The target is a TlpA family protein disulfide reductase from Bacteroidota, a member of the thioredoxin-like proteins.

Target sequence: MRKLLLLLLFLLPLHSFSQEKEMYAESILNKKAPVLVVEKWISDIPDTKGKFVLIDFWATWCTTYNLVIPQLNQFKTEFENDLIIIGISDESKRKVDKLIEPKIEYYSAIDSRRKSNKLLKLKALPHCIIIDPYGIVRWEGDPLLKGFELTSDVIKDIIKKYKNPKN

The binder is a nanobody (VHH), with this starting sequence: EVQLVESGGGLVQPGGSLTLSCAASGFDVGRAIMAWYRQAPGKKRELVAGITFSGFTVYMDSVKGRFTISRDNAKNSVYLQMNSLRAEDTAVYYCAADFRTRHGSSNYWGQGTLVTVSS

Computed backbone of the complex, before any changes:
């Protein structure tokens, strides 16, 4: 393990990860969600016990937030009894606080050290995951991706399928 | 070769209406997330309205109920119907297209069309 780390460090100066390396989000669909740690809560801290959890990884520099945030606000209202929504930004609280519109109406947190993004090996934003009440990821991806959009019908189906396991 | 051309801006009295058009070429509007942005003098460019691949529409709070975004795939065009116009709606309006793929996105902008709401 240490020899492999030294080998990787030796190679890193030859390649720029930010410019040249193609990065894929590692799929965790139908697997136990990793422990996602946030640095700071902007909102109150949610009580997620017994609920589905939608996590949205976003940033103010990725302007698709203009479409994603209003869509998630609608989901919050529509699925209030079953779904907790958490936005996690990799920016400082000060930078996120400058966003006046659209207004985030769900739970909101900061992970400026990008610990959760690195755990998921995210290559692009926006990125969402939906975690069922038993800690298993049931949806993942870009919520706006053509052919794979996160919609009310998708969320309804997930809740219907995974809310009540086999007795 | 992607091109977005806005039209329909002009001078209008408060309470009036305008329809902005965005003619797209080099791509199908049904294959992009389409949006209208505006920029008033001395202000940042802001989203006015957007429409996603699934047809979900969003509006900024100050225009909700007054403005309607629509997409016409047959004419390869996107529209912004603006009703009950106010002086605060005075801005240059821009059509934008965002091509979302599994590997990233590309954003394109039109040149803009001026809307002036003045009594």
């Amino acid at each position: 393990m240490r020899k492999l780390l030294l080998l990787l460090l030796f190679l890193l100066p030859l390649h720029s990860f930010s410019q040249e390396k193609e990065m894929y989000a590692e799929s965790i669909l139908n697997k136990k969600a990793p422990v996602l740690v946030v640095e700071k809560w902007i909102s109150d801290i949610p009580d997620t016990k017994g609920k589905f959890v939608l996590i949205d990884f976003w940033a103010t520099w990725c302007t698709t937030y203009n479409l994603v945030i209003p869509q998630l606000n609608q989901f919050k209202t529509e699925f209030e009894n079953d779904l907790i929504i958490i936005g996690i930004s990799d920016e400082s609280k000060r930078k996120v606080d400058k966003l006046i519109e659209p207004k985030i109406e769900y739970y909101s947190a900061i992970d400026s050290r990008r610990k959760s993004n690195k755990l998921l090996k995210l290559k692009a934003l926006p990125h969402c995951i939906i975690i069922d009440p038993y800690g298993i990821v049931r949806w993942e991806g870009d919520p706006l991706l053509k052919g794979f959009e996160l919609t009310s019908d998708v969320i309804k189906d997930i809740i219907k399928k995974y809310k009540n396991p086999k007795n | 070769e992607v091109q977005l051309v806005e039209s329909g801006g002009g001078l209008v009295q408060p309470g009036g209406s305008l329809t902005l058009s965005c003619a797209a070429s080099g791509f199908d509007v049904g294959r992009a997330i389409m949006a209208w942005y505006r920029q008033a003098p001395g202000k940042k460019r802001e989203l006015v309205a957007g429409i996603t691949f699934s047809g979900f529409t969003v509006y900024m709070d100050s225009v909700k109920g007054r403005f309607t975004i629509s997409r016409d795939n047959a004419k390869n065009s996107v529209y912004l119907q603006m009703n009950s116009l106010r002086a605060e709606d005075t801005a240059v309006y821009y059509c934008a297209a965002d091509f979302r793929t599994r590997h990233g996105s590309s954003n394109y902008w039109g040149q803009g069309t001026l809307v002036t709401v003045s009594s």

The site on the target joins a helical patch, including N66, L67, P70, Q71 and Q74, with several loops, one of which carries D142, L144, L145, K146 and E149. Numbering runs sequentially along each chain and follows no antibody scheme. Every structure and every effect on binding described here is computed, not measured. Each design is made from the running best and compared with it, beginning with the starting nanobody.

Problem: The first design combines I33N in CDR1 with D98G in CDR3. I33 rests against the target's L67 and L144, while D98 grazes its T64. What happens to the interface?

Solution: The modelled interface deteriorates, and the nanobody can no longer be placed reliably. A polar asparagine probably suits two leucines poorly, though the glycine may also loosen CDR3.

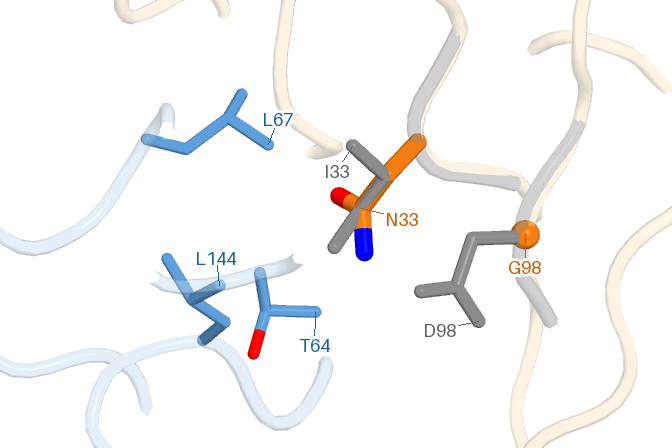
I33N and D98G laid onto the earlier pose, with old side chains in gray, new ones in orange, and target residues T64, L67 and L144 in blue. Throughout, dashed lines are the polar contacts of just the one model drawn; some don't hold up in repeat predictions, and the text doesn't count them.

Problem: V58 in CDR2 sits against L67 and P70 on the target's helical patch. How does V58L fare?

Solution: It is computed to be strongly unfavorable, with no dependable binding pose. Both side chains are hydrophobic, so leucine's extra length or different branching is the likely cause.

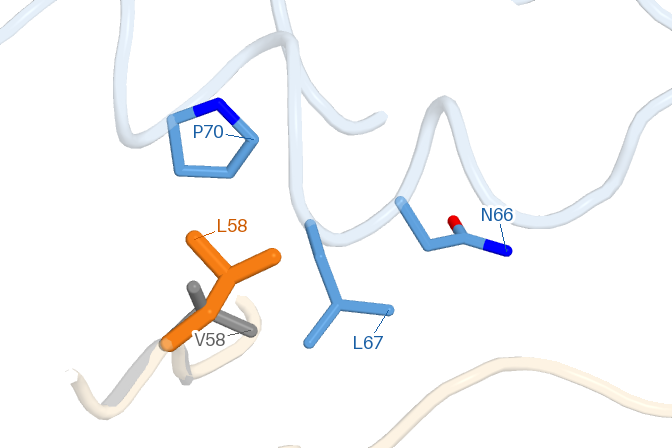
V58L laid onto the earlier pose, beside target residues N66, L67 and P70.

Problem: F56 in CDR2 lies across the target's P70, Q71 and Q74. What does F56I do?

Solution: The modelled interface deteriorates sharply, and the pose becomes uncertain. A flat ring can cover a proline and neighboring glutamines, which branched isoleucine presumably cannot do as well.

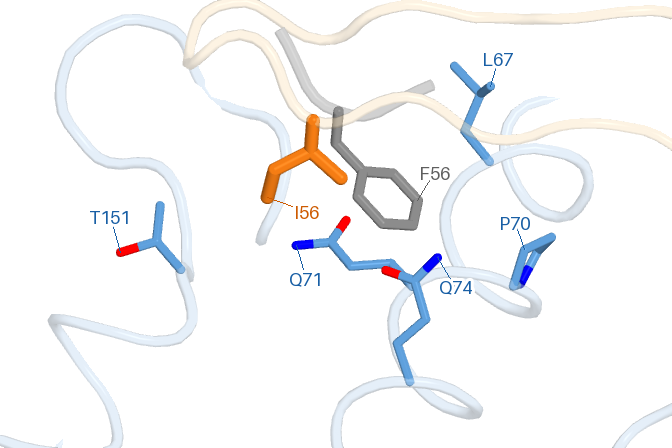
F56I with target residues L67, P70, Q71, Q74 and T151.

Problem: T52 in CDR2 contacts the target's L67, and H103 in CDR3 brushes its Y24. What follows from T52I with H103E?

Solution: The pair is computed to be unfavorable, so the starting nanobody remains the running best. With no trustworthy pose, the contacts cannot show which substitution is responsible.

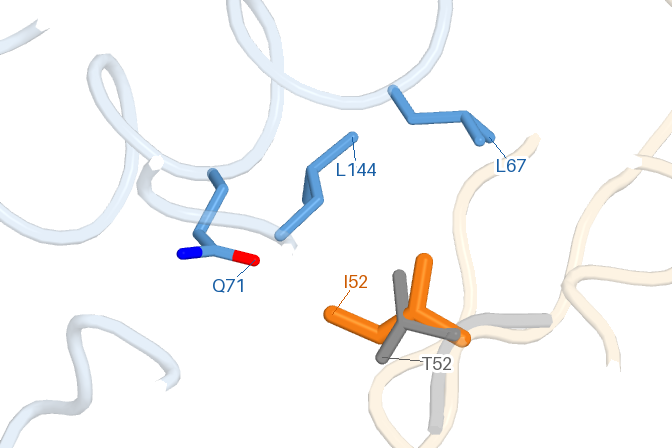
T52I with target residues L67, Q71 and L144.

Problem: R31 in CDR1 just reaches the target's K146, and H103 skims its Y24. How does a design with R31D and H103W compare?

Solution: The modelled interface improves greatly, and this becomes the running best. D31 forms a salt bridge with K146, and W103 leans on the target's E20. Elsewhere, binder T52 leaves L67, and binder R100 loses its hydrogen bond to the backbone of target L125. Replacing a positive charge near a lysine with a negative one is a plausible source of the gain, although this design does not separate the two substitutions.

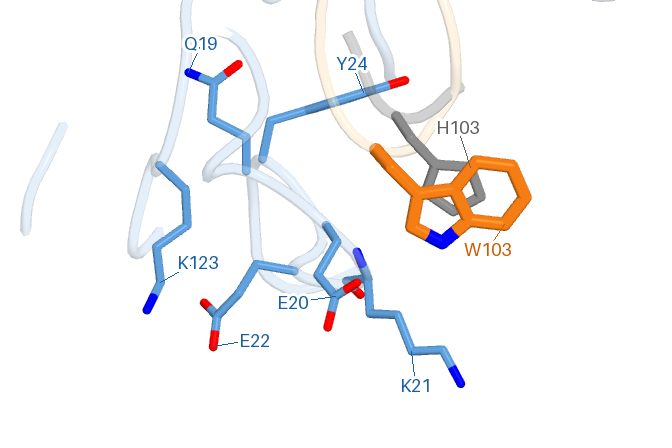
H103W with target residues Q19, E20, K21, E22, Y24 and K123.

Problem: F56 now covers the target's P70 and Q71, and T101 in CDR3 makes glancing contact with its L145. What is the effect of F56L with T101V?

Solution: This design is computed to be highly unfavorable and has no settled pose. The result echoes F56I and again suggests a need for the ring, though T101V may contribute.

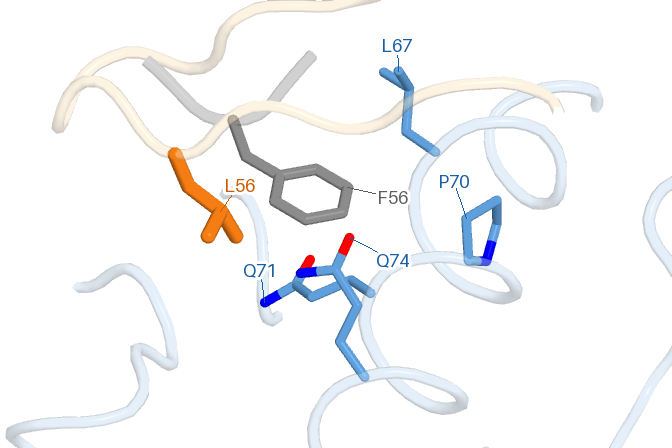
F56L with target residues L67, P70, Q71 and Q74.

Problem: G30 in CDR1 makes a backbone hydrogen bond to the target's K146, and V58 meets its L67 and P70. How do G30Y and V58M fare together?

Solution: The modelled interface deteriorates. M58 keeps both of valine's partners, but Y30 only grazes K146, without the hydrogen bond, and binder F53 loses contact with target E149. Either these losses or methionine's greater bulk could be responsible.

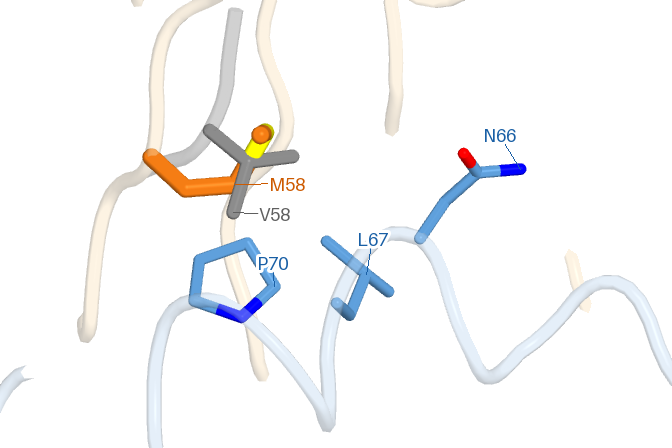
V58M with target residues N66, L67 and P70.

Problem: D31 holds the salt bridge to the target's K146, while S106 in CDR3 has no consistent partner. What do D31P and S106R bring?

Solution: They are computed to be very unfavorable, leaving the nanobody's placement in doubt. Proline removes the negative charge and constrains the backbone, either of which could upset CDR1. An effect of the added arginine cannot be excluded.

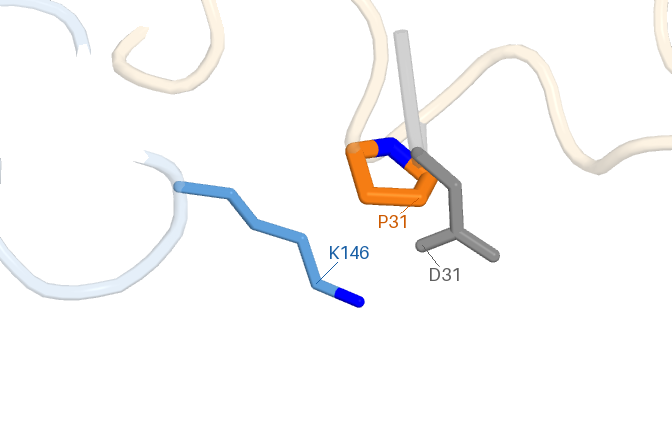
D31P with target residue K146.

Problem: D28 in CDR1 makes no lasting contact with the target, and W103 lies against the target's E20. What happens with D28T and W103A?

Solution: The modelled interface improves, and both substitutions pass into the running best. Neither T28 nor A103 engages the target consistently, so the contacts do not explain the gain. The tryptophan appears dispensable, which points toward R31D as the main reason for the earlier improvement.

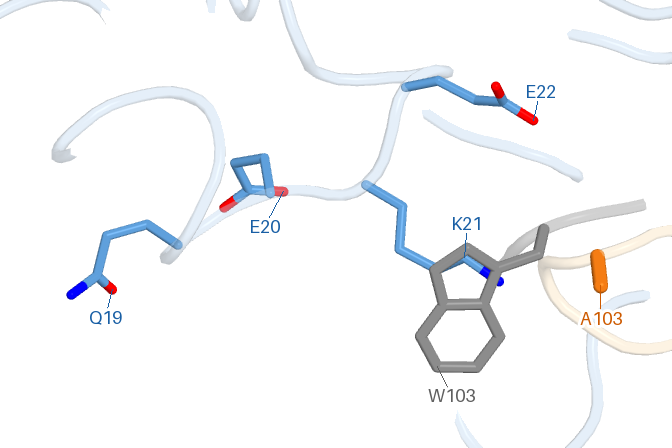
W103A with target residues Q19, E20, K21 and E22.

Problem: In CDR2, F53 rests on the target's K146 and E149, and S54 makes a backbone hydrogen bond to E149. How does F53Y with S54Y compare?

Solution: The combination is computed to be unfavorable, despite new contacts. Y53 keeps its partners and hydrogen-bonds to the backbone of target L144, while Y54 hydrogen-bonds to target Q71 and touches E149 and T151. The binder's D31 and R100 gain contacts with K146, but its T52 loses a hydrogen bond to E149. Two large rings may crowd this turn, although the contacts give no clear explanation.

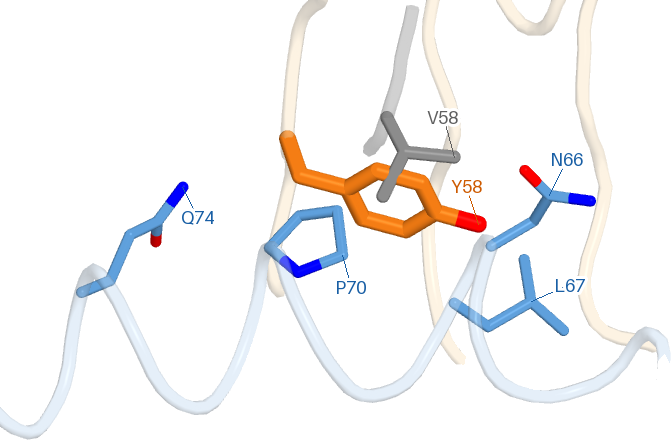
V58Y with target residues N66, L67, P70 and Q74.

Problem: Taking the same running best, S54 has its backbone hydrogen bond to the target's E149, and V58 sits on its L67 and P70. What do S54H and V58Y do?

Solution: The modelled interface deteriorates severely, and no reliable pose emerges. Both side chains grow considerably, and given V58L, crowding at the helical patch is a reasonable guess.

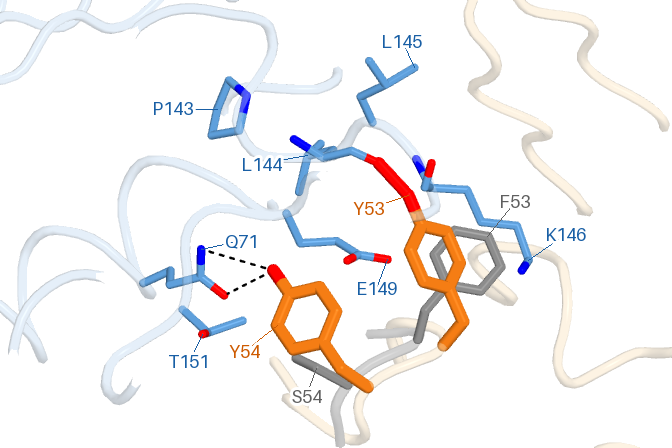
F53Y and S54Y with target residues Q71, L144, K146, E149 and T151.

Problem: G30 now lies at the fringe of the target's K146, while D31 forms its salt bridge with that lysine. What comes of G30Y with D31E?

Solution: The modelled interface is essentially unchanged in quality, and the running best stays. Y30 and E31 each only brush K146, and binder F53 loses contact with E149. A nearby negative charge may therefore be enough without a close salt bridge. Since G30Y is tolerated here, V58M looks the likelier cause of their earlier joint decline.

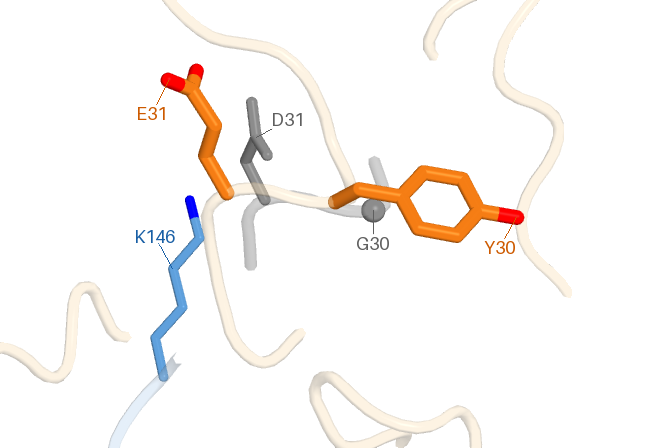
D31E and G30Y with target residue K146.

Problem: F53 lays its ring against the target's K146 and E149. How does F53T fare alone?

Solution: It is computed to be favorable and joins the running best. T53 keeps contact with K146 and hydrogen-bonds to E149. The binder's T52 and S54 give up their hydrogen bonds to E149, though S54 now rests against it, and R100 regains its bond to the L125 backbone. A small hydroxyl-bearing side chain probably suits these two charged neighbors better than a large ring.

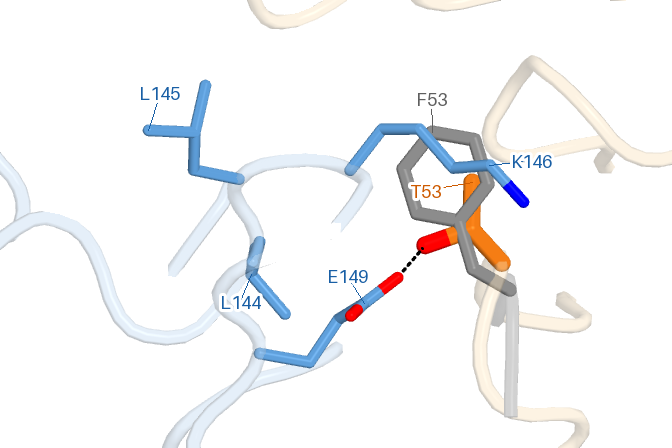
F53T with target residues L144, L145, K146 and E149.

Problem: F56 spans the target's P70, Q71 and Q74, and D98 lightly meets its T64. What is the result of F56V with D98Y?

Solution: A large deterioration of the modelled interface follows, with the pose unresolved. D98Y may play a part, but the result matches the other aliphatic replacements of F56.

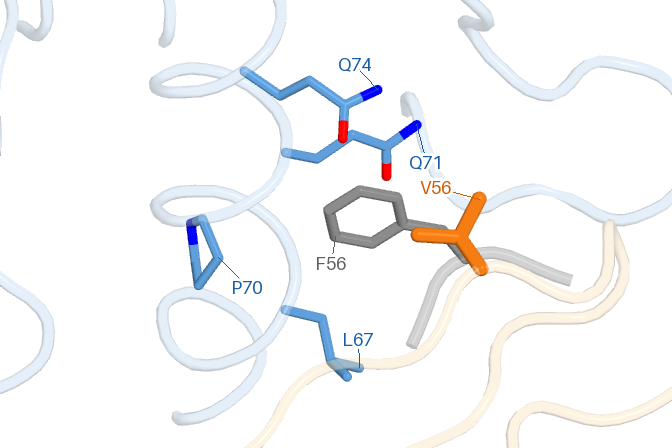
F56V laid onto the earlier pose, beside target residues L67, P70, Q71 and Q74.

Problem: S54 touches the target's E149. R100 in CDR3 forms a salt bridge with target D142, hydrogen-bonds to the L125 backbone and lies against L144. How do S54N and R100K fare?

Solution: They are computed to be strongly unfavorable. N54 still touches E149, and K100 keeps both polar interactions while shifting from L144 to L145. Such similar contacts do not account for the size of the loss. Arginine's broad guanidinium group or serine's small size may matter.

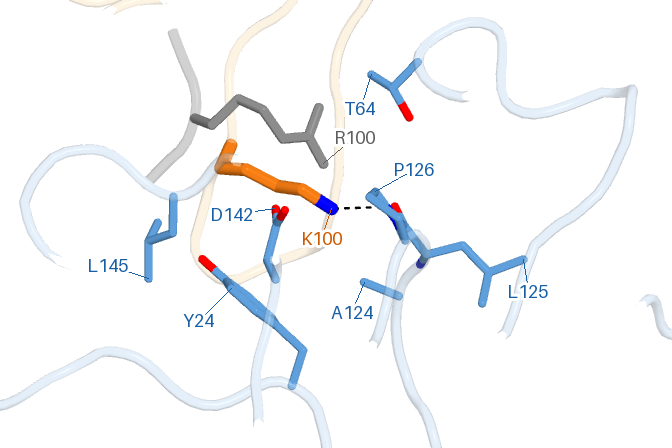
R100K with target residues including L125, P126, D142 and L145.

Problem: S54 sits against the target's E149, and T101 skims its L145. What happens with S54T and T101M?

Solution: The modelled interface deteriorates markedly. T54 touches the target's E149 and T151, M101 meets its K146, and binder R102 gains a backbone hydrogen bond to target Y24. The added contacts leave the result unexplained, though larger side chains might shift the loops from a better fit.

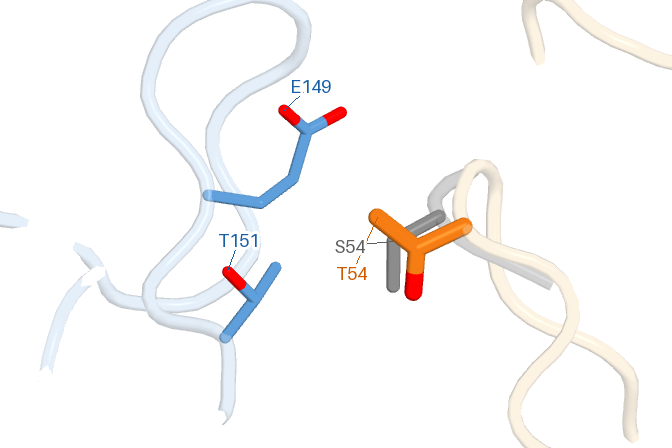
S54T with target residues E149 and T151.

Problem: D31 pairs with the target's K146, and T101 has marginal contact with its L145. How does D31Q with T101Y compare?

Solution: This design is computed to be highly unfavorable. Q31 touches K146 without a salt bridge, and Y101 lies against that lysine and hydrogen-bonds to it. The binder's R102 and A103 gain backbone hydrogen bonds to target E22 and Y24, respectively, while T53 loses K146 and R100 loses its bond to L125. The missing negative charge and the rearranged CDR3 contacts are both plausible causes.

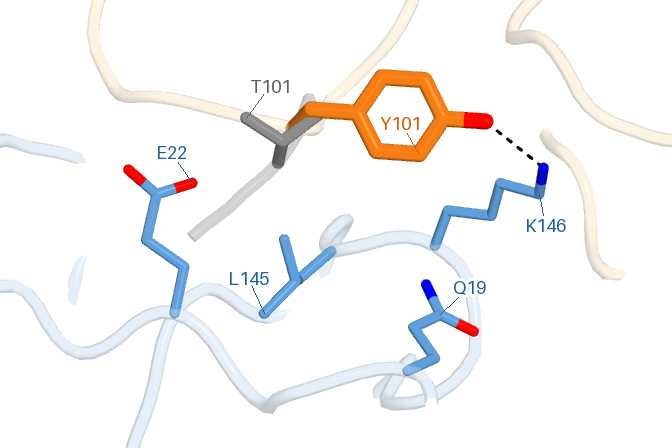
T101Y with target residues Q19, E22, L145 and K146.

The best design overall carries D28T, R31D, F53T and H103A relative to the start. Its modelled interface is greatly improved and is predicted with confidence.

Final sequence: EVQLVESGGGLVQPGGSLTLSCAASGFTVGDAIMAWYRQAPGKKRELVAGITTSGFTVYMDSVKGRFTISRDNAKNSVYLQMNSLRAEDTAVYYCAADFRTRAGSSNYWGQGTLVTVSS

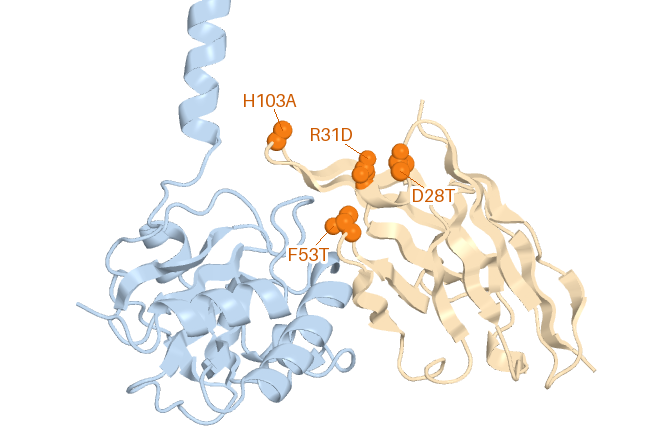
The whole final complex, with the target in pale blue, the binder in pale orange, and side chains that differ from the start as orange spheres.

At the target's helical patch, the predictions favor closely fitted hydrophobic side chains: an aromatic F56 over P70, Q71 and Q74, a compact V58 on L67 and P70, and I33 between L67 and L144. At the charged loop, they favor complementary polar groups: an acidic residue at binder position 31 near K146, a small T53 hydrogen-bonding to E149, and R100 reaching D142 and the L125 backbone. The binder's L47, D61 and R102 also contact the target, at N66, E101 and F148 respectively, but remain untested.

The clearest things to avoid are aliphatic replacements for F56 and larger residues at binder position 58. Designs that enlarge S54, replace I33, R100 or T101, or remove the negative charge at position 31 are also computed to be unfavorable, though that evidence comes only from paired substitutions. Binder position 103 needs no large side chain. Overall, the predictions favor matching shape and charge over simply adding contacts.